Engineer: Which surface of the target does this binder cover?

Analyst: A patch made mostly of loops, on a Streptomyces protein containing a polysaccharide lyase beta-sandwich domain. The structures and outcomes here all come from computational predictions judged at the interface, not from measurements.

Engineer: The target sequence is MCIRDRLAAAPPVELVADSTAVHAVRRGADGLLAANFWRAGSARELRCDGPASVLVRPKGRTVAIALSDPTQLRSTVVVELAGRGLTLASGGPRVSAARTPGGIRITADTSGLNGATLDLTLKRS

The starting nanobody, numbered sequentially, is EVQLVESGGGLVQAGGSLRLSCAASGRTSSIESVGWFRQAPGKERTFVARITWSSGSTYYADSVKGRFTISRDNAKNTVYLQMNSLKPEDTAIYYCAALVRDSSGAEEVYWGQGTQVTVSS

The two are predicted to dock like this:
């Protein structure tokens, strides 16, 4: 017996955080996590140390991250992504990373970018 | 927690000058930077200028470069926006905002109530 309605895929977009600190959604089709932080907070695997706009796009062994500071007041944005075997693959001179027990901490120099997006890529080992 | 109070807004003719003040109180030792923003009626709030607390470095939106100067008085915990060569397009509510970093390294922005600037032609 097959109950098609009971076996339906997750909704196309799921609200995964809606608080004074963060608003975030997950796109079911590819697992994109889109988060707007108003202050430090968490959404699923993602943590941020203050105001930021962060997109996390997993694809196979890579994770693409786009981040910005819409406030234009921050010099440094720190995000943490939970997960095993994560390392920084690319991100340019403004981005550095350090492994943590639960994942990876990414430090981004946002000074002087006027809210422009920084793009970086992690890989899973 | 930080409180911000703006003052110095008003009505001025095009070509004139105004100086806005942003007085900070509360946990002012935790301020990382202070900025000015403005919002015209029916428009989004936009960045004007910021000053970094530790270095004194300044940054300006292109539309105000050469006309506006942000500065601070550390003794008074006050940030100023000197606005020269004012244009009708500068008409807006001006807000100051402070970026604060706590002992855990988390950052948050606190906003003032705003002060109206009206530039008449």

What touches what?

Analyst: The binder's Phe37, Arg50, Leu99 and Val109 surround target Leu73, whose backbone hydrogen-bonds to binder Ser33. Phe47 rests on target Gln72, and Tyr59 on target Asn114. In CDR3, Glu107 and Glu108 form salt bridges with target Arg74 and Arg39, respectively.

Engineer: What would you expect arginine 50 to proline, with glutamate 108 to leucine, to do to binding?

Analyst: Probably weaken it greatly. No reliable pose emerges. Proline cannot reproduce the hydrogen bond from Arg50 in CDR2 to the target's Gln72 backbone, and leucine cannot form the Arg39 salt bridge. Either loss could matter.

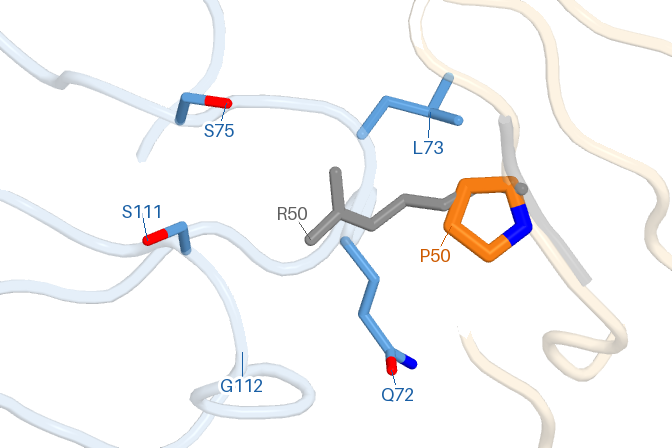
Arginine 50 to proline near target Gln72 and Leu73, with the old side chain gray, the new one orange and target residues blue. Only one of the repeated predictions is pictured each time, with dashes for its possible hydrogen bonds; the text goes by what most predictions agree on, which may be fewer bonds.

Engineer: What is the expected affinity change for arginine 50 to tyrosine plus leucine 99 to phenylalanine?

Analyst: A large decrease, with no dependable pose. Both original residues lie against target Leu73, and two rigid rings may fit poorly there together.

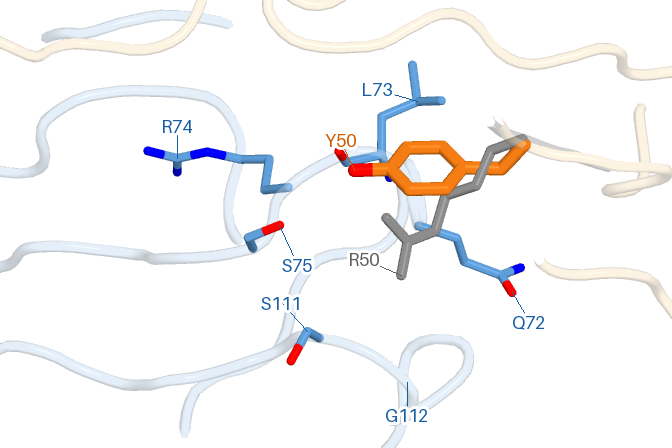
Arginine 50 to tyrosine near target Gln72, Leu73 and Arg74.

Engineer: Does a mutant with serine 33 to glycine, tyrosine 59 to histidine, leucine 99 to lysine and valine 109 to proline gain or lose affinity?

Analyst: It is predicted to lose heavily, and its placement is uncertain. Three mutations alter contacts with target Leu73 and the other alters the Asn114 contact, so none can be singled out.

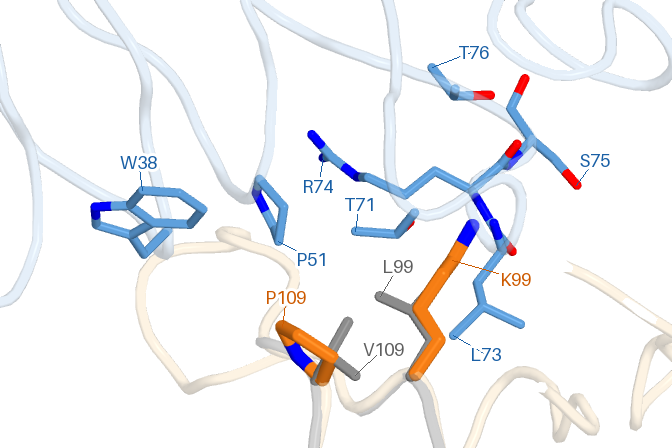
Valine 109 to proline and leucine 99 to lysine near target Thr71, Leu73 and Arg74.

Engineer: What should leucine 99 to isoleucine and alanine 106 to valine do to binding?

Analyst: Probably weaken it sharply, leaving no convincing pose. Leu99 packs against target Leu73 and Arg74, while Ala106 only grazes target Ala40 and Asp49. These contacts don't explain so large an effect from modest mutations.

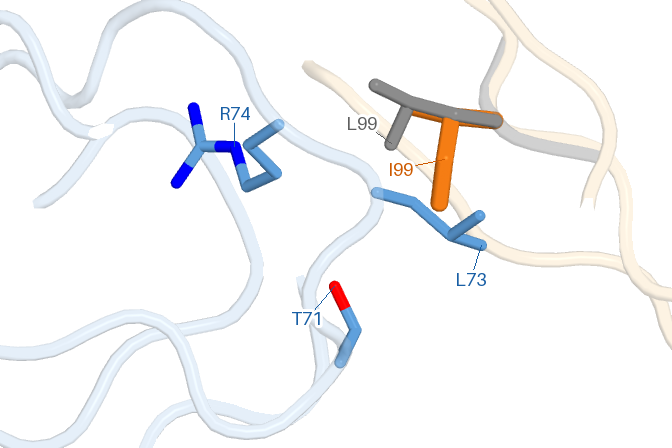
Leucine 99 to isoleucine near target Leu73 and Arg74.

Engineer: What change is expected from leucine 99 to lysine with alanine 106 to histidine?

Analyst: An increase in predicted affinity, making this the running best. Lys99 keeps the packing on target Leu73 and hydrogen-bonds to its backbone, while His106 has no stable contact. The pose shifts: binder Arg45 meets target Trp38 and Glu107 bonds to target Ser75, while binder Ser33 and Tyr59 lose their hydrogen bonds. The gain may reflect this whole rearrangement.

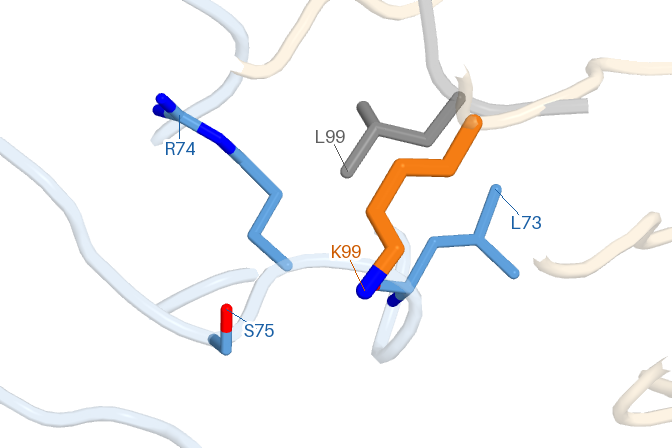
Leucine 99 to lysine near target Leu73, Arg74 and Ser75.

Engineer: Against that running best, does tyrosine 59 to phenylalanine with lysine 99 to histidine gain or lose?

Analyst: It loses much of its predicted affinity and has no trustworthy pose. Histidine may not reach the target's Leu73 backbone as lysine does, but the hydroxyl also disappears beside target Asn114.

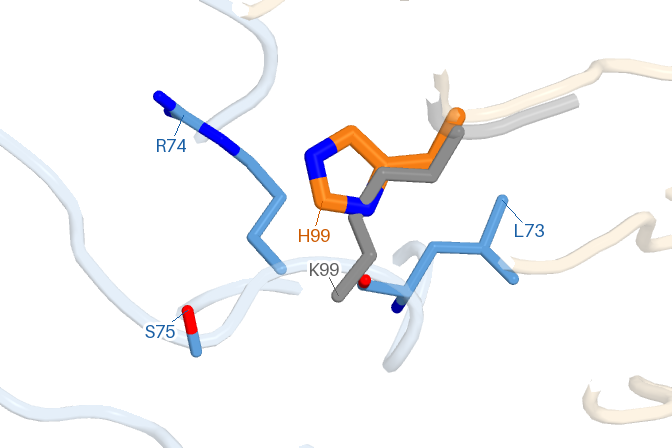
Lysine 99 to histidine near target Leu73 and Arg74.

Engineer: How would arginine 50 to asparagine and glutamate 107 to tryptophan affect binding?

Analyst: Probably weaken it severely. The mutant finds no settled position. Arg50 now hydrogen-bonds to target Gln72 and Asn114, a span asparagine may be too short for, and tryptophan removes the carboxylate beside target Ser75.

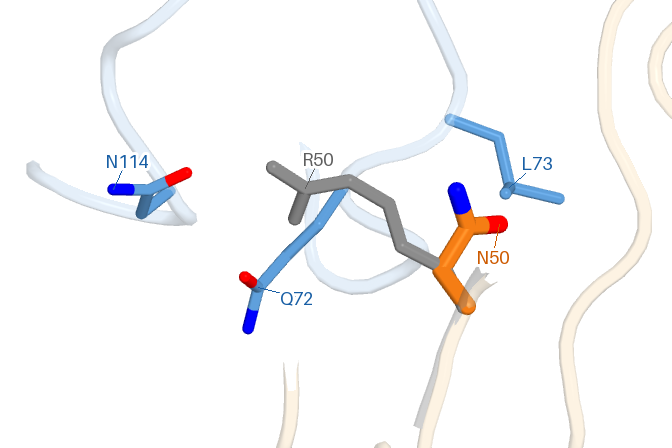
Arginine 50 to asparagine near target Gln72, Leu73 and Asn114.

Engineer: What is expected for serine 33 to asparagine, valine 34 to alanine, alanine 97 to isoleucine and glutamate 107 to threonine?

Analyst: A steep drop in predicted affinity, without a reliable pose. The first three positions only brush target Leu73, but resizing them could disturb the binder's own packing. Threonine may also miss the bonds to target Ser75.

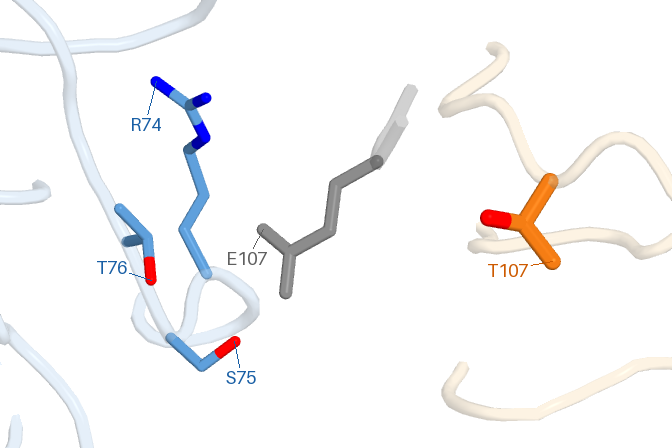
Glutamate 107 to threonine near target Arg74 and Ser75.

Engineer: Does affinity rise or fall with serine 33 to histidine, histidine 106 to alanine, glutamate 107 to valine and valine 109 to isoleucine?

Analyst: It is predicted to fall a long way, and the pose is unresolved. Valine's side chain cannot hydrogen-bond to target Ser75, and larger residues arrive beside target Leu73 and Pro51. Their effects cannot be separated.

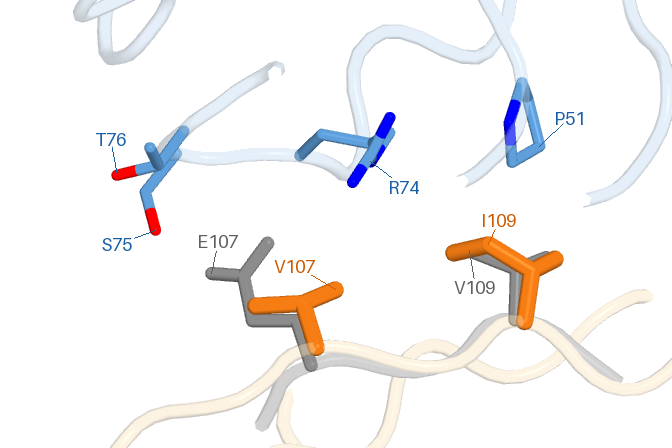
Glutamate 107 to valine and valine 109 to isoleucine near target Pro51 and Ser75.

Engineer: What would serine 33 to tyrosine and tyrosine 59 to serine do to binding?

Analyst: Probably weaken it substantially. Tyr33 gains packing on target Leu73, but Ser59 no longer holds target Asn114, and binder Arg50 loses its bond to that residue too. The extra packing apparently doesn't compensate.

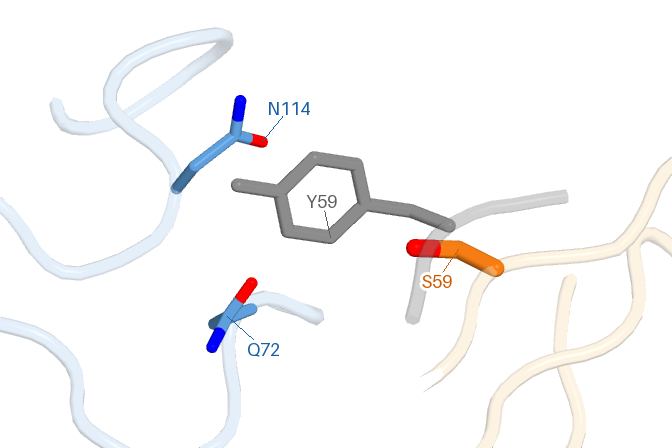
Tyrosine 59 to serine near target Gln72 and Asn114.

Engineer: What is the expected change for histidine 106 to proline plus glutamate 107 to leucine?

Analyst: A large decrease, with no credible pose. His106 has no lasting contact to lose, but proline restricts the backbone and may bend CDR3 unfavorably. Leucine also gives up the side-chain bonding to target Ser75.

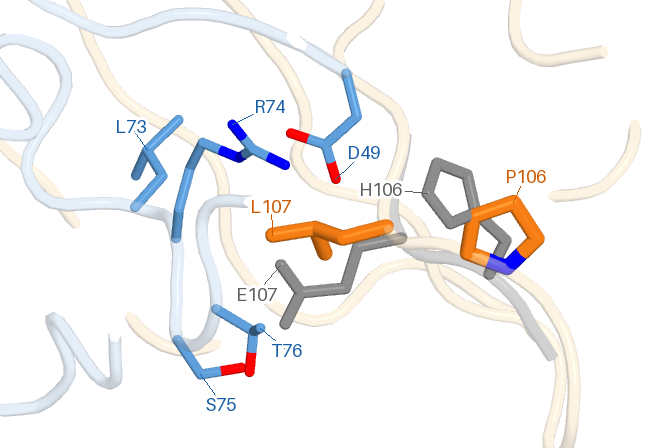
Histidine 106 to proline and glutamate 107 to leucine near target Asp49, Arg74 and Ser75.

Engineer: Does threonine 52 to tyrosine, with lysine 99 to isoleucine, glutamate 107 to methionine and valine 109 to leucine, gain or lose affinity?

Analyst: It gains predicted affinity and becomes the running best, in a shifted pose. Where Thr52 had no steady contact, Tyr52 hydrogen-bonds to the target's Arg74 backbone and packs against its Ser75 and Ser111. Ile99 lies on target Leu73 and Arg74, Met107 pairs backbones with target Asp49, and Leu109 touches only lightly. Binder Ser33 regains its hydrogen bond. No mutation earns the credit alone, and Ile99 appeared in an earlier poor mutant, so context seems to matter.

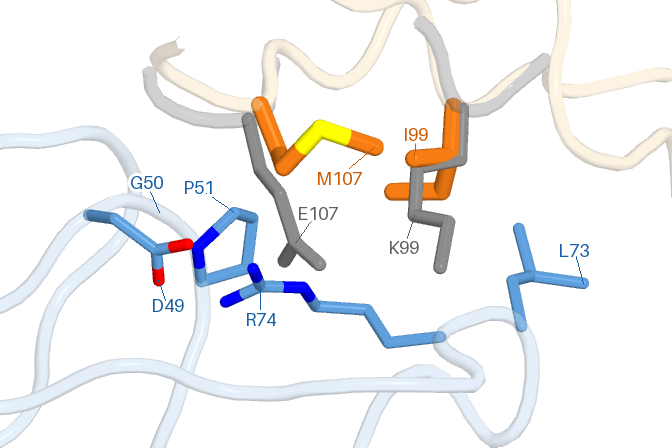
Glutamate 107 to methionine and lysine 99 to isoleucine near target Asp49, Leu73 and Arg74.

Engineer: From there, what would tyrosine 59 to phenylalanine and leucine 109 to methionine do?

Analyst: Probably weaken binding. Met109 packs more fully on target Thr71 and Leu73, but Phe59 loses its hold on target Asn114. That polar amide may prefer a neighbor with a polar tip.

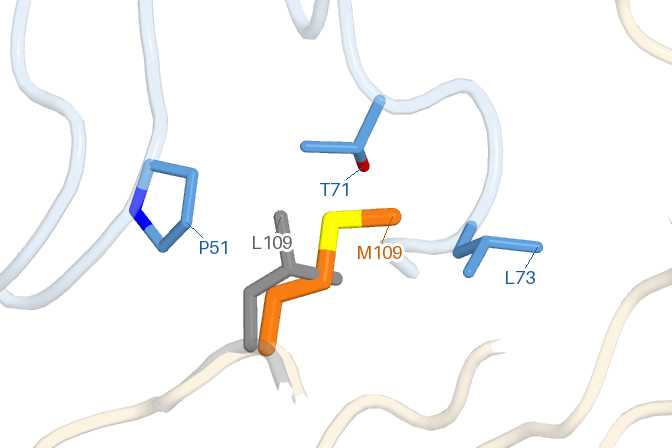
Leucine 109 to methionine near target Pro51, Thr71 and Leu73.

Engineer: What affinity change is expected for glutamate 32 to leucine with tyrosine 52 to phenylalanine?

Analyst: None to speak of, so the running best stays. Leu32 gives up a faint contact with target Ser75. Phe52 loses the hydrogen bond but packs on target Arg74, Ser75 and Ser111, suggesting the ring matters more than the hydroxyl.

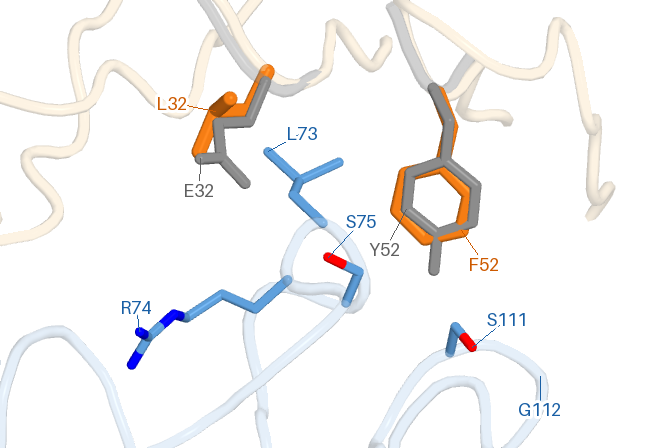
Tyrosine 52 to phenylalanine and glutamate 32 to leucine near target Arg74, Ser75 and Ser111.

Engineer: Does tyrosine 52 to arginine with tyrosine 59 to leucine gain or lose affinity?

Analyst: It is predicted to lose a great deal. Arg52 bonds to the backbone of target Leu73 and Arg74 but leaves Ser111. Leu59 hardly reaches target Asn114, and binder Arg50 loses its bond there. Added backbone bonding apparently cannot offset those losses.

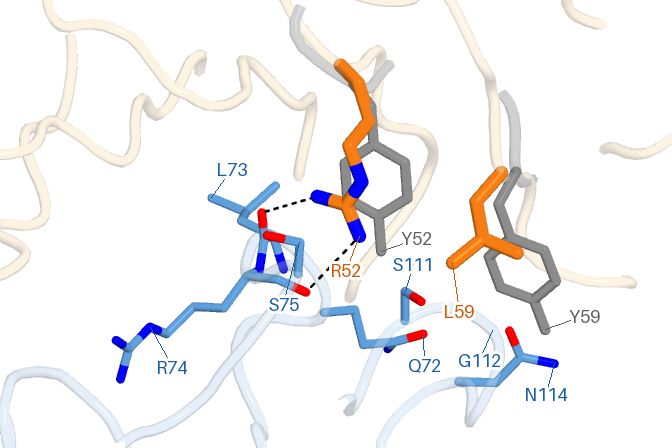
Tyrosine 52 to arginine and tyrosine 59 to leucine near target Arg74, Ser111 and Asn114.

Engineer: How would valine 34 to leucine, arginine 50 to histidine, tyrosine 52 to histidine and methionine 107 to tyrosine affect binding?

Analyst: Probably weaken it greatly. Tyr107 keeps the backbone pairing with target Asp49, but His50 loses the bonds to target Gln72 and Asn114, His52 just skims target Ser75, and Leu34 drifts from target Leu73. The thinner CDR2 contacts are a plausible cause.

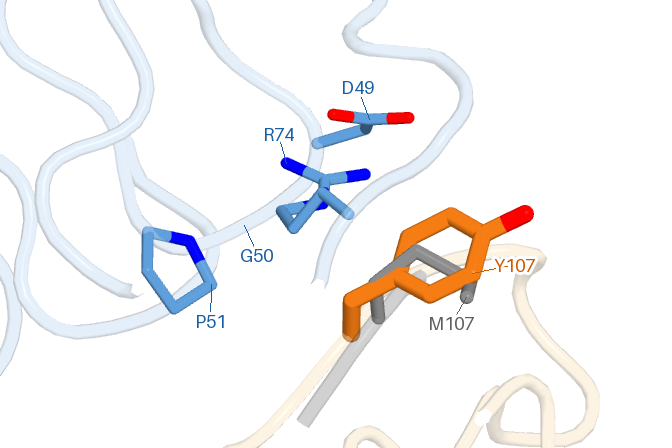
Methionine 107 to tyrosine near target Asp49 and Arg74.

Engineer: What change is expected from glutamate 32 to methionine with methionine 107 to aspartate?

Analyst: An increase in predicted affinity, and a new running best. Asp107 keeps the backbone bond to target Asp49 and the packing on target Arg74, and adds a salt bridge to that arginine. Met32 makes no steady contact, so the charge pair is the likelier cause, though it isn't isolated.

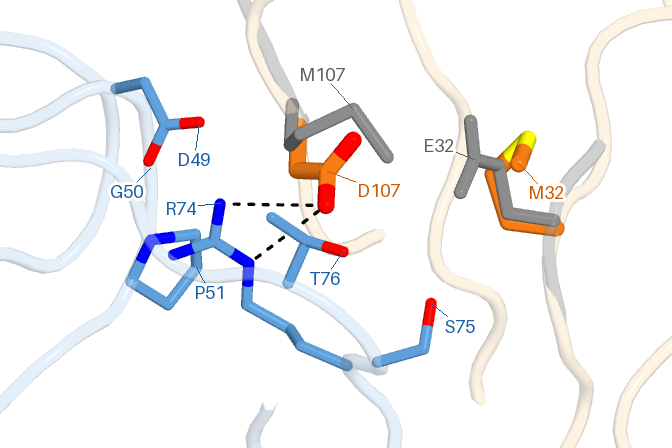
Methionine 107 to aspartate and glutamate 32 to methionine near target Asp49, Arg74 and Ser75.

Engineer: Does tyrosine 59 to arginine with glycine 105 to leucine gain or lose affinity?

Analyst: Neither; predicted affinity is about conserved, and the running best stays. Arg59 packs on target Asn114 and hydrogen-bonds to it, but binder Arg50 loses its own bond there, perhaps an even trade. Leu105, like glycine, only grazes target Asp49.

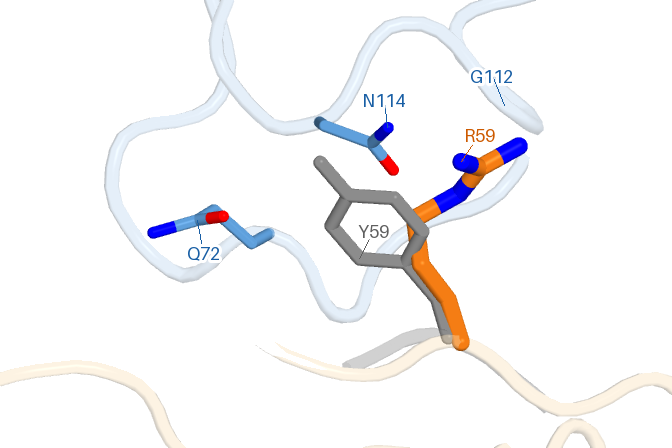
Tyrosine 59 to arginine near target Gln72 and Asn114.

Engineer: Which design is best overall?

Analyst: The one carrying Met32, Tyr52, Ile99, His106, Asp107 and Leu109. It is predicted to bind far better than the start, with a confidently modelled interface.

Its sequence is EVQLVESGGGLVQAGGSLRLSCAASGRTSSIMSVGWFRQAPGKERTFVARIYWSSGSTYYADSVKGRFTISRDNAKNTVYLQMNSLKPEDTAIYYCAAIVRDSSGHDELYWGQGTQVTVSS

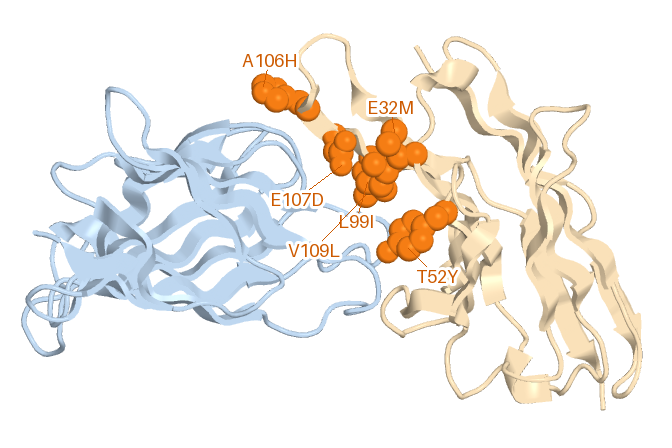
The whole final complex, target pale blue and binder pale orange, with side chains that differ from the start as orange spheres.

Engineer: What does this target want from a binder?

Analyst: The predictions favor enclosing target Leu73 with the binder's Phe37, Arg50 and Ile99, while Ser33 bonds to its backbone and Phe47 covers target Gln72. They favor tyrosine or phenylalanine at binder position 52, against target Ser75 and Ser111, and a large, polar-tipped tyrosine or arginine at 59, against target Asn114. At 107 they favor aspartate, pairing backbones with target Asp49 and charges with target Arg74, while neighboring His106 rests on target Ala40 and Asp49.

They disfavor replacing Arg50, putting small or purely nonpolar residues at 59, and adding proline at the interface. Those mutations always came with others, so each warning is an inference.